# Antibody recognition of an acidic loop and helix surface on ferredoxin

A binding site that mixes carboxylates, exposed backbone and small nonpolar side chains poses a problem of balance: a partner must bury the nonpolar surface while replacing the hydrogen bonds that polar groups lose when water is displaced. Such a site on ferredoxin was the target for an antibody Fv. All structures and outcomes described here were predicted computationally, and none was checked by experiment.

Target sequence: MADLSLKWKQNMHGKMFVDQSCIACDACVLAAPDNFKMDEDEGHAFVSKQPASAEEEAACKEAMDGCPVEAIGDFGEQEEA

Starting Fv: VH: QVQLVQSGGGLVKPGGSLRLSCAASGFTISRYLMSWIRQAPGKGLEWVSDIGVRDGRTEYADFVKGRLTISRDNVKNSMYLHMNSLRVEDTAVYYCARFGKGFDVWGQGTLVTVSA VL: EIVMTQSPGTLSLSPGETATLSCRASQMVNRFVLAWYQQRRGQAPRLLIYGASKRFTDTPDRFRGSGSGTDFILTISRLEPEDFAVYYCQYFYGGRATFGQGTKLEIK

Modelled complex:
């Protein structure tokens, strides 16, 4: 399960986030190209846009469920204040 | 210049022990998920174990049953497979591999033969 | 657990022909964690295709991956002598990798 305390600060604020367990495998970018991008210099993915449609919600869920190291969570707003 | 160089291996009797080594160069081993994958003579590829990015979480195939242990030494930029209670069916070439966009870097393979 | 089943076990073709290799999952899988590997005799495997259809660095464009759900295909057009090797599909889920049993592509 993703660790909210380890989320990358590059993530767009919102429910979806990528944490520091990310291995830069491209799976999430391929699954949800409108919502995830790869930071090539730092070697990890990040949320570039929070899902804004049912289609993007489904893609982000596919990205999260398909992450080989479970680095993607959907509870990113629990510690935002 | 990214590469994995393996060492260790050899012939051991059933119940014996062995340690396989995998040295990385051209990249920092702790920044990637690293795996051991084996191939018995004339057979296909079989995933054995992996060790996770940074925190070193480990996963093992069910057949391992606590007999094989993966570890990583970040100072030496290397990983190991500690093999105990070896059985004849563990006879295989053992590969170390880096997982990025799939297993994109492979070691050359190390033969382990378990024979009475 | 998900089992990857490849077919055929052995495929005999000539240079210049087109090979079609099948990989079937026992249940639906996320195509973005599906990969294909080539293994020539006496060598370590090498990555050809990731994300079901993306060619890895230095993979010739005659290698094409496709498929979704449970059925995935590797197509190799205009077979070259160096293409005669064993091919594996593989997926990665829950921190674990699973390989198909392989398809041997042999000359003639």
């Amino acid at each position: 399960m993703a660790d909210l305390s380890l989320k990358w600060k590059q993530n767009m604020h919102g429910k979806m986030f990528v944490d520091q367990s990310c291995i830069a495998c491209d799976a999430c970018v391929l699954a949800a190209p409108d919502n995830f991008k790869m930071d090539e210099d730092e070697g990890h993915a990040f949320v570039s846009k929070q899902p804004a449609s049912a289609e993007e919600e489904a893609a982000c869920k596919e990205a999260m469920d398909g992450c080989p190291v479970e680095a993607i969570g959907d509870f990113g707003e629990q510690e935002e204040a | 210049q990214v590469q994995l160089v393996q060492s260790g291996g050899g012939l051991v009797k059933p119940g014996g022990s062995l340690r396989l080594s995998c040295a990385a160069s051209g990249f920092t081993i702790s920044r990637y998920l690293m795996s051991w994958i084996r191939q018995a003579p004339g057979k296909g590829l079989e995933w054995v174990s992996d060790i996770g990015v940074r925190d070193g979480r480990t996963e093992y195939a069910d057949f391992v049953k606590g007999r094989l242990t993966i570890s990583r030494d970040n100072v030496k930029n290397s990983m190991y497979l500690h093999m105990n209670s070896l059985r004849v069916e563990d006879t295989a070439v053992y590969y170390c591999a880096r997982f990025g966009k799939g297993f994109d870097v492979w070691g050359q393979g190390t033969l382990v033969t378990v024979s009475a | 657990e998900i089992v990857m089943t490849q077919s055929p076990g052995t495929l005999s073709l000539s240079p210049g022909e087109t090979a079609t290799l099948s990989c079937r999952a026992s249940q639906m899988v996320n195509r973005f964690v599906l990969a294909w590997y080539q293994q020539r005799r006496g060598q370590a495997p090498r990555l050809l295709i990731y994300g079901a259809s993306k060619r890895f660095t230095d993979t010739p464009d005659r290698f094409r991956g496709s498929g979704s759900g449970t059925d995935f295909i590797l197509t190799i057009s205009r077979l070259e002598p160096e293409d005669f090797a064993v091919y594996y599909c593989q997926y990665f889920y829950g921190g674990r990798a699973t390989f198909g049993q392989g398809t041997k592509l042999e000359i003639k």

Antibody positions carry the prefix H: or L: and are numbered sequentially along the heavy or light chain; target residues have no prefix. Each design was compared with its parent sequence, the best obtained up to that point.

## The loops around I23 and the helix bearing L30

The first design combined V to I at position H:53, G to A at H:100, N to L at L:30 and K to M at L:54, and was predicted to bind more weakly. In the parent sequence, H:V53 lay against I23, H:G100 grazed C25, L:N30 hydrogen bonded to the E62 backbone and L:K54 rested on L30. The mutant could not be placed reliably, leaving the cause unresolved.

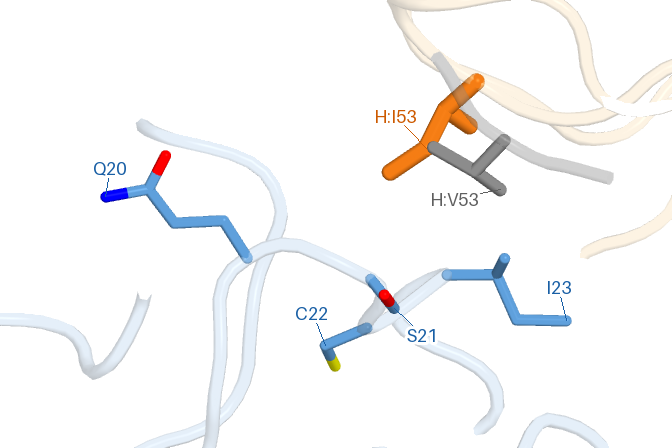
V to I at position H:53 beside Q20, S21, C22 and I23, with the old side chain gray, the new one orange and target residues blue. In every panel, a dashed line is a polar contact in that particular model; the text goes by what most predictions agree on, which may be fewer bonds.

Mutation of R to F at position H:54, in CDR-H2, was predicted to be tolerated, without gain, and was not kept. The arginine had contacted W8 and Q20 and hydrogen bonded to the Q20 backbone. That bond may have been dispensable, although no dependable structure showed what phenylalanine did instead.

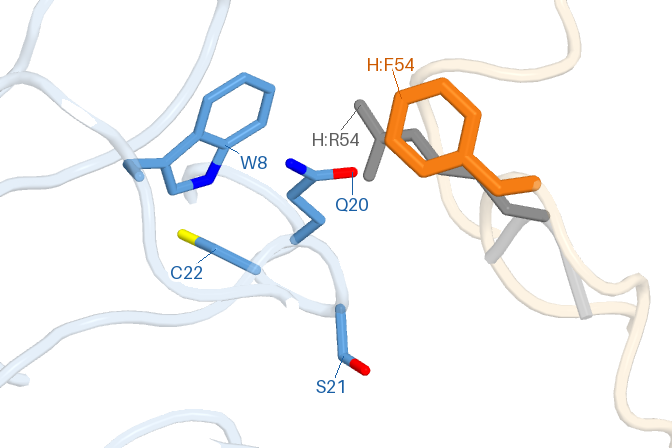
R to F at position H:54, with W8, Q20, S21 and C22.

Pairing L to S at position H:33 with F to W at H:99 was expected to reduce affinity. Both original residues touched I23, and H:F99 also reached P68. The new geometry was uncertain, but serine may have covered too little of I23, or tryptophan may have crowded it.

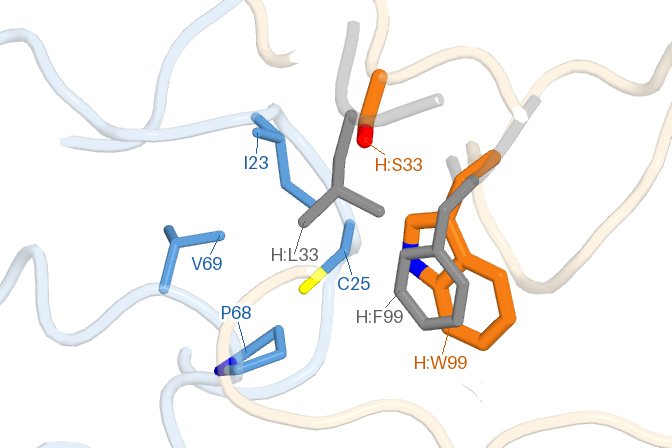
F to W at position H:99 and L to S at H:33, near I23, P68 and V69.

With F to W at position L:32, in CDR-L1, the Fv was less likely to bind, by the model. Phenylalanine had nestled among the helical residues A27, L30, A31 and E62. The larger indole plausibly fitted this surface poorly, though no reliable complex emerged to show it.

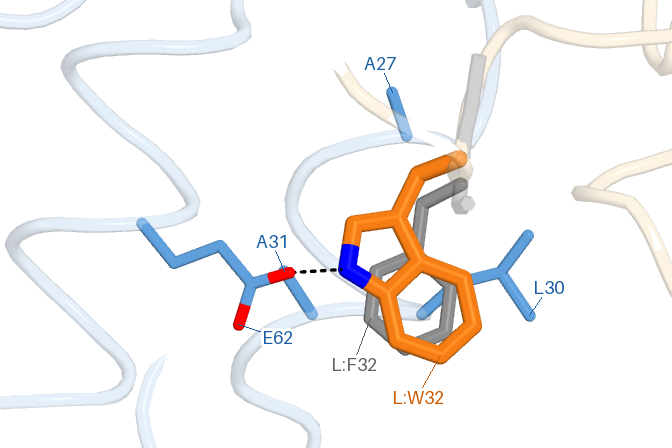
F to W at position L:32, with A27, L30, A31 and E62.

The combination of K to V at position H:101, Y to L at L:50 and G to N at L:95 was predicted to be damaging. H:K101 had formed a salt bridge with D26, L:Y50 had leaned on L30, and L:G95 had shared a backbone hydrogen bond with P68. The new contacts were undefined, but valine cannot pair with a carboxylate, which offered one possible explanation.

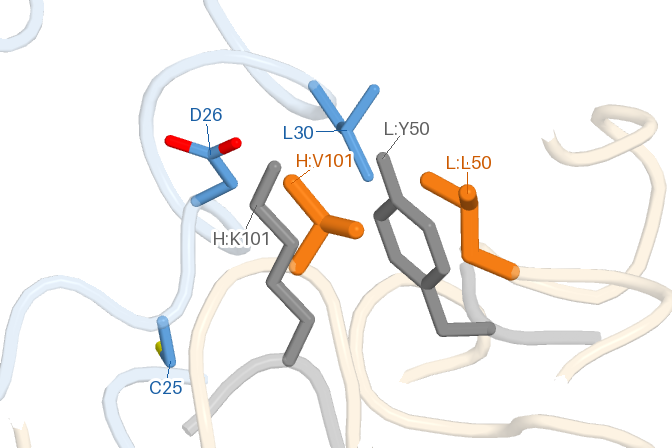
K to V at position H:101 and Y to L at L:50, with C25, D26 and L30.

Predicted affinity was essentially unchanged by V to T at position H:53, R to L at H:54, F to V at H:99 and G to D at L:95. H:T53 exchanged contact with I23 for a hydrogen bond to the S21 backbone, while H:L54 lay against Q20 and S21, losing W8 and the bond to Q20. H:V99 kept I23 but lost P68, L:D95 preserved the backbone bond to P68, and H:R57 gained a salt bridge with E70. Gains and losses apparently cancelled, and the parent sequence stood.

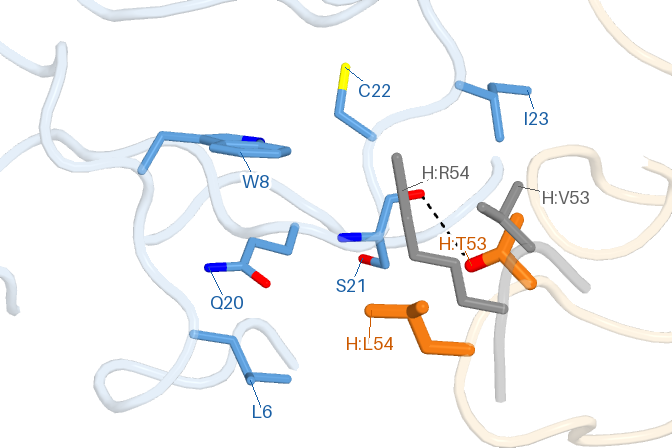
R to L at position H:54 and V to T at H:53, near W8, Q20, S21 and I23.

Changing Y to F at framework position L:50 was predicted to be neutral and was not adopted. Tyrosine had rested on L30, whereas phenylalanine only skimmed D26 and L30, suggesting that the hydroxyl contributed little.

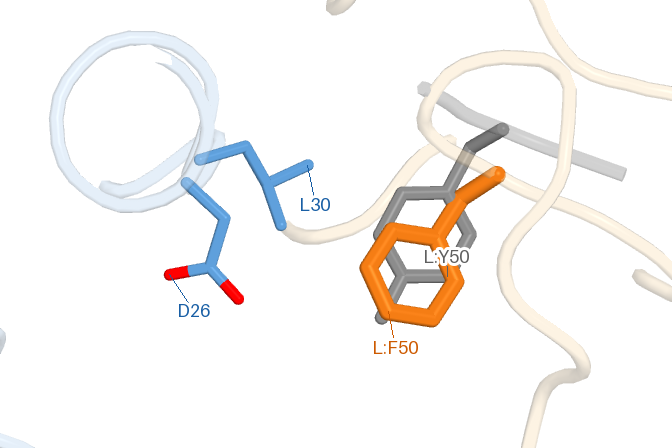
Y to F at position L:50, with D26 and L30.

## The helical face and the acidic patch at D26

A design carrying G to N at position H:52 and N to F at L:30 was predicted to bind far more tightly, and became the parent sequence. H:N52 brushed V69, where glycine had made no steady contact. L:F30 gave up the hydrogen bond to E62 but spread across A27, A31, E62 and G66, while H:V53 lost I23 and L:F32 lost E62. Alanine and glycine leave room for a ring to approach the helical backbone, so added burial was a likely cause, although neither mutation was examined alone.

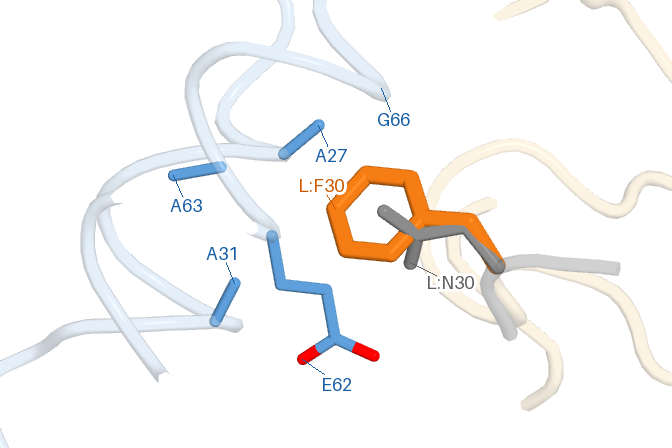
N to F at position L:30, with A27, A31, E62, A63 and G66.

Together, G to S at position H:100, K to R at H:101 and G to F at L:95 were expected to enhance affinity, and all were carried forward. In CDR-H3, serine replaced glycine's glancing contacts with a hydrogen bond to the A24 backbone, previously engaged by H:K101. Arginine kept the salt bridge to D26 and added E40, as suits its broad guanidinium group. In CDR-L3, L:F95 covered V69, whereas the glycine had by then lacked a stable contact.

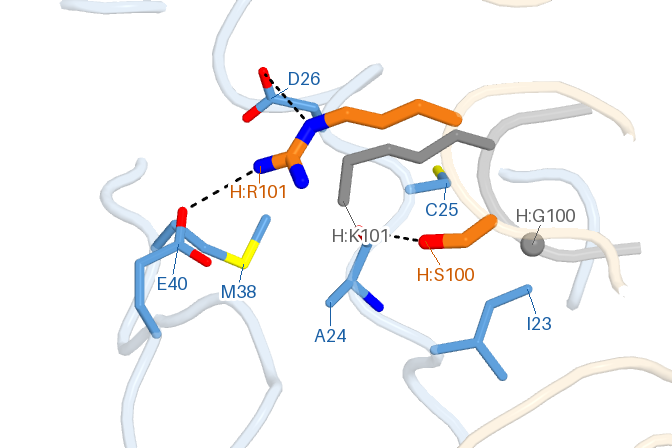
K to R at position H:101 and G to S at H:100, near A24, C25, D26 and E40.

Introducing R to Y at position H:57, F to K at L:30 and F to M at L:32 made the Fv much less likely to bind, by the model. The mutations removed the arginine paired with E70 and the rings covering A27, L30, A31, E62 and G66. No trustworthy arrangement was found, but flexible side chains may have been poor substitutes on this helical face.

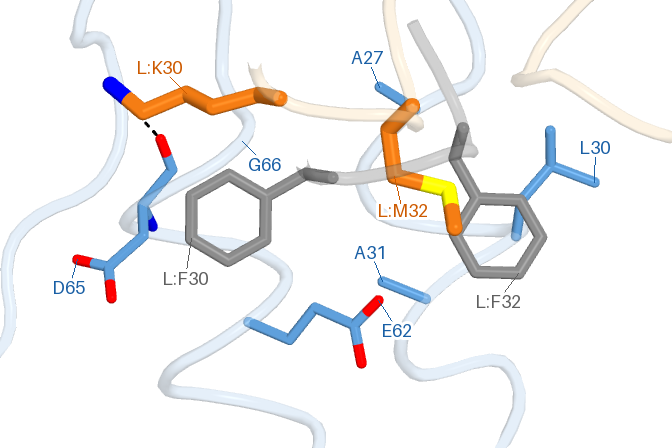
F to K at position L:30 and F to M at L:32, near A27, L30, A31, E62 and G66.

The design with N to S at position H:52, F to M at L:32, F to G at L:92 and F to Y at L:95 was expected to be a far weaker binder. In the parent sequence, H:N52 hydrogen bonded to the S21 backbone, and the phenylalanines met the L30 helix, P68 and V69, respectively. Loss of nonpolar burial was a reasonable inference, though the mutant's placement remained uncertain.

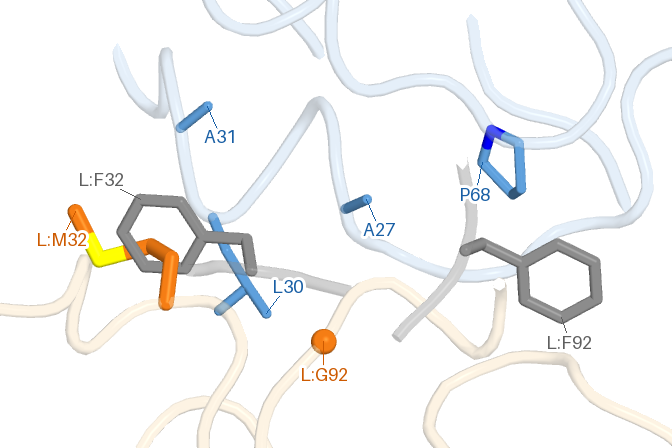
F to M at position L:32 and F to G at L:92, with A27, L30, A31 and P68.

On its own, Y to Q at position L:50 was predicted to be damaging. Both residues made only marginal contact near D26 and L30, but nearby L:K54 left L30 to form a salt bridge with D26. Since phenylalanine had been tolerated, an aromatic ring here may have helped organize its neighbors.

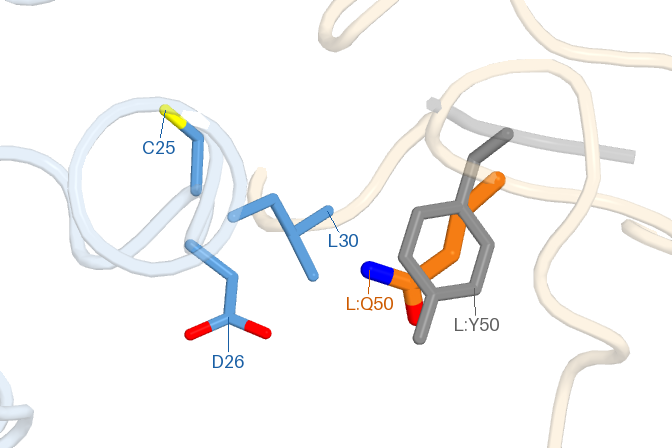
Y to Q at position L:50, with C25, D26 and L30.

## The segment from S21 to L30 and its neighboring loops

Mutating D to T at position H:55 was expected to enhance affinity, and gave the next parent sequence. Aspartate had scarcely reached S21, whereas threonine settled against it. H:R31 gained contact with G43, H:L33 met I23 and H:R54 shifted from S21 to W8, although H:F99 lost P68. Removing a negative charge near an acidic target may also have helped.

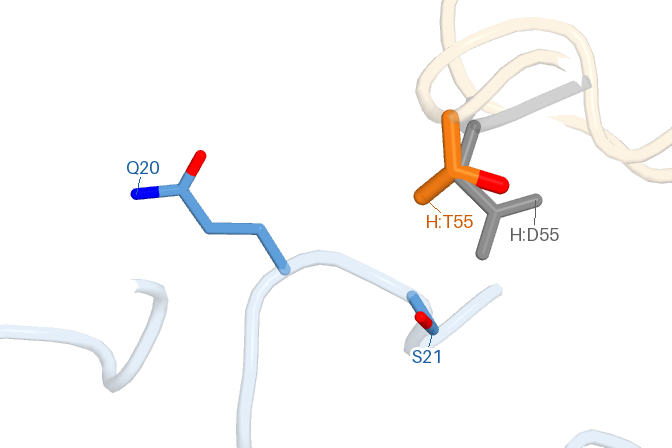
D to T at position H:55, with Q20 and S21.

An Fv bearing S to R at position H:100, F to V at L:32 and G to R at L:51 was predicted to bind much more weakly. H:R100 paired with E40 but forfeited serine's bonds to the I23 and A24 backbone. L:R51 paired with D26 and lay on L30, which glycine had only grazed, while L:V32 kept A27 alone. Among other shifts, H:R57 lost E70. The new salt bridges apparently could not offset these losses.

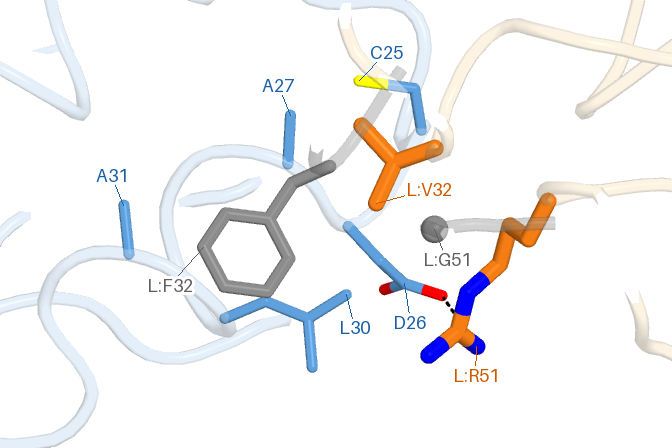
F to V at position L:32 and G to R at L:51, near D26, A27, L30 and A31.

The set of R to K at position H:31, L to Y at H:33, F to Y at H:99 and V to N at L:33 was predicted to be advantageous and was retained. H:K31 kept the bond to the D41 backbone but released E42 and G43. Both tyrosines maintained contact with I23, and H:Y33 extended to V69. L:N33 stayed against P68 and added a hydrogen bond to the G66 backbone. Elsewhere, L:F92 gained I23 and V69, and H:R54 bonded to the G43 backbone. These gains may have outweighed lost polar links to Q20, I23 and E70, but no single mutation could be credited.

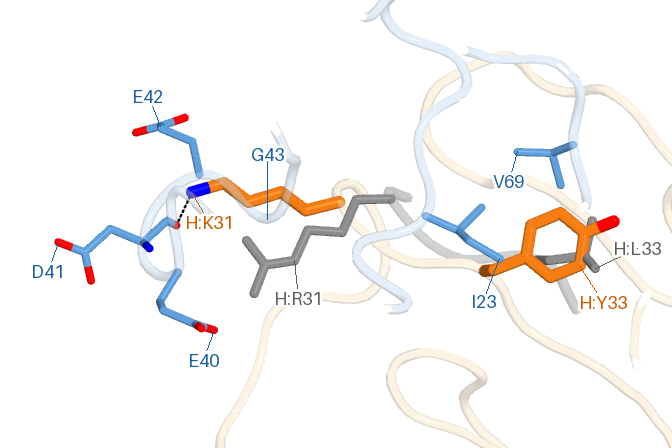
R to K at position H:31 and L to Y at H:33, near I23, D41, E42, G43 and V69.

## The interface as a whole

This last design was the best overall. Its interface was modelled with confidence, and it was predicted to bind far more tightly than the starting Fv.

Final Fv: VH: QVQLVQSGGGLVKPGGSLRLSCAASGFTISKYYMSWIRQAPGKGLEWVSDINVRTGRTEYADFVKGRLTISRDNVKNSMYLHMNSLRVEDTAVYYCARYSRGFDVWGQGTLVTVSA VL: EIVMTQSPGTLSLSPGETATLSCRASQMVFRFNLAWYQQRRGQAPRLLIYGASKRFTDTPDRFRGSGSGTDFILTISRLEPEDFAVYYCQYFYGFRATFGQGTKLEIK

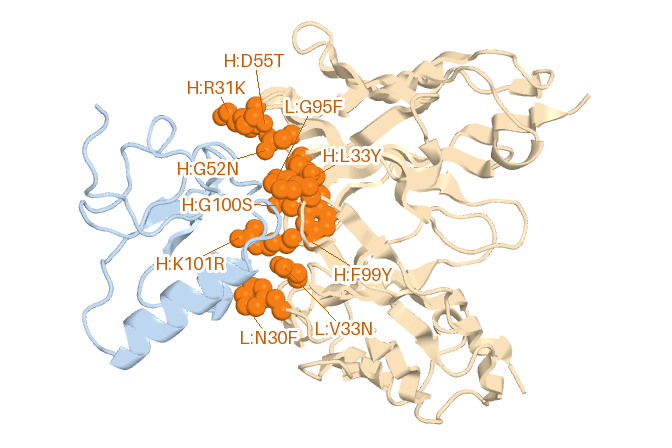
The final complex, with ferredoxin pale blue, the Fv pale orange and side chains that differ from the start as orange spheres.

The predictions favored aromatic cover for the target's nonpolar surfaces: phenylalanines at L:30 and L:32 on the helices, and rings at H:33, H:99, L:92 and L:95 around I23, P68 and V69. Small polar side chains at H:52, H:100 and L:33 suited the exposed backbone, and arginine at H:101 spanned D26 and E40. Most of these preferences emerged from grouped mutations; single mutations supported threonine over aspartate at H:55, a ring at L:50 and phenylalanine over tryptophan at L:32. The predictions argued against replacing L:F32, stripping rings from the light chain, or adding salt bridges at the expense of close nonpolar contact and hydrogen bonds to the backbone.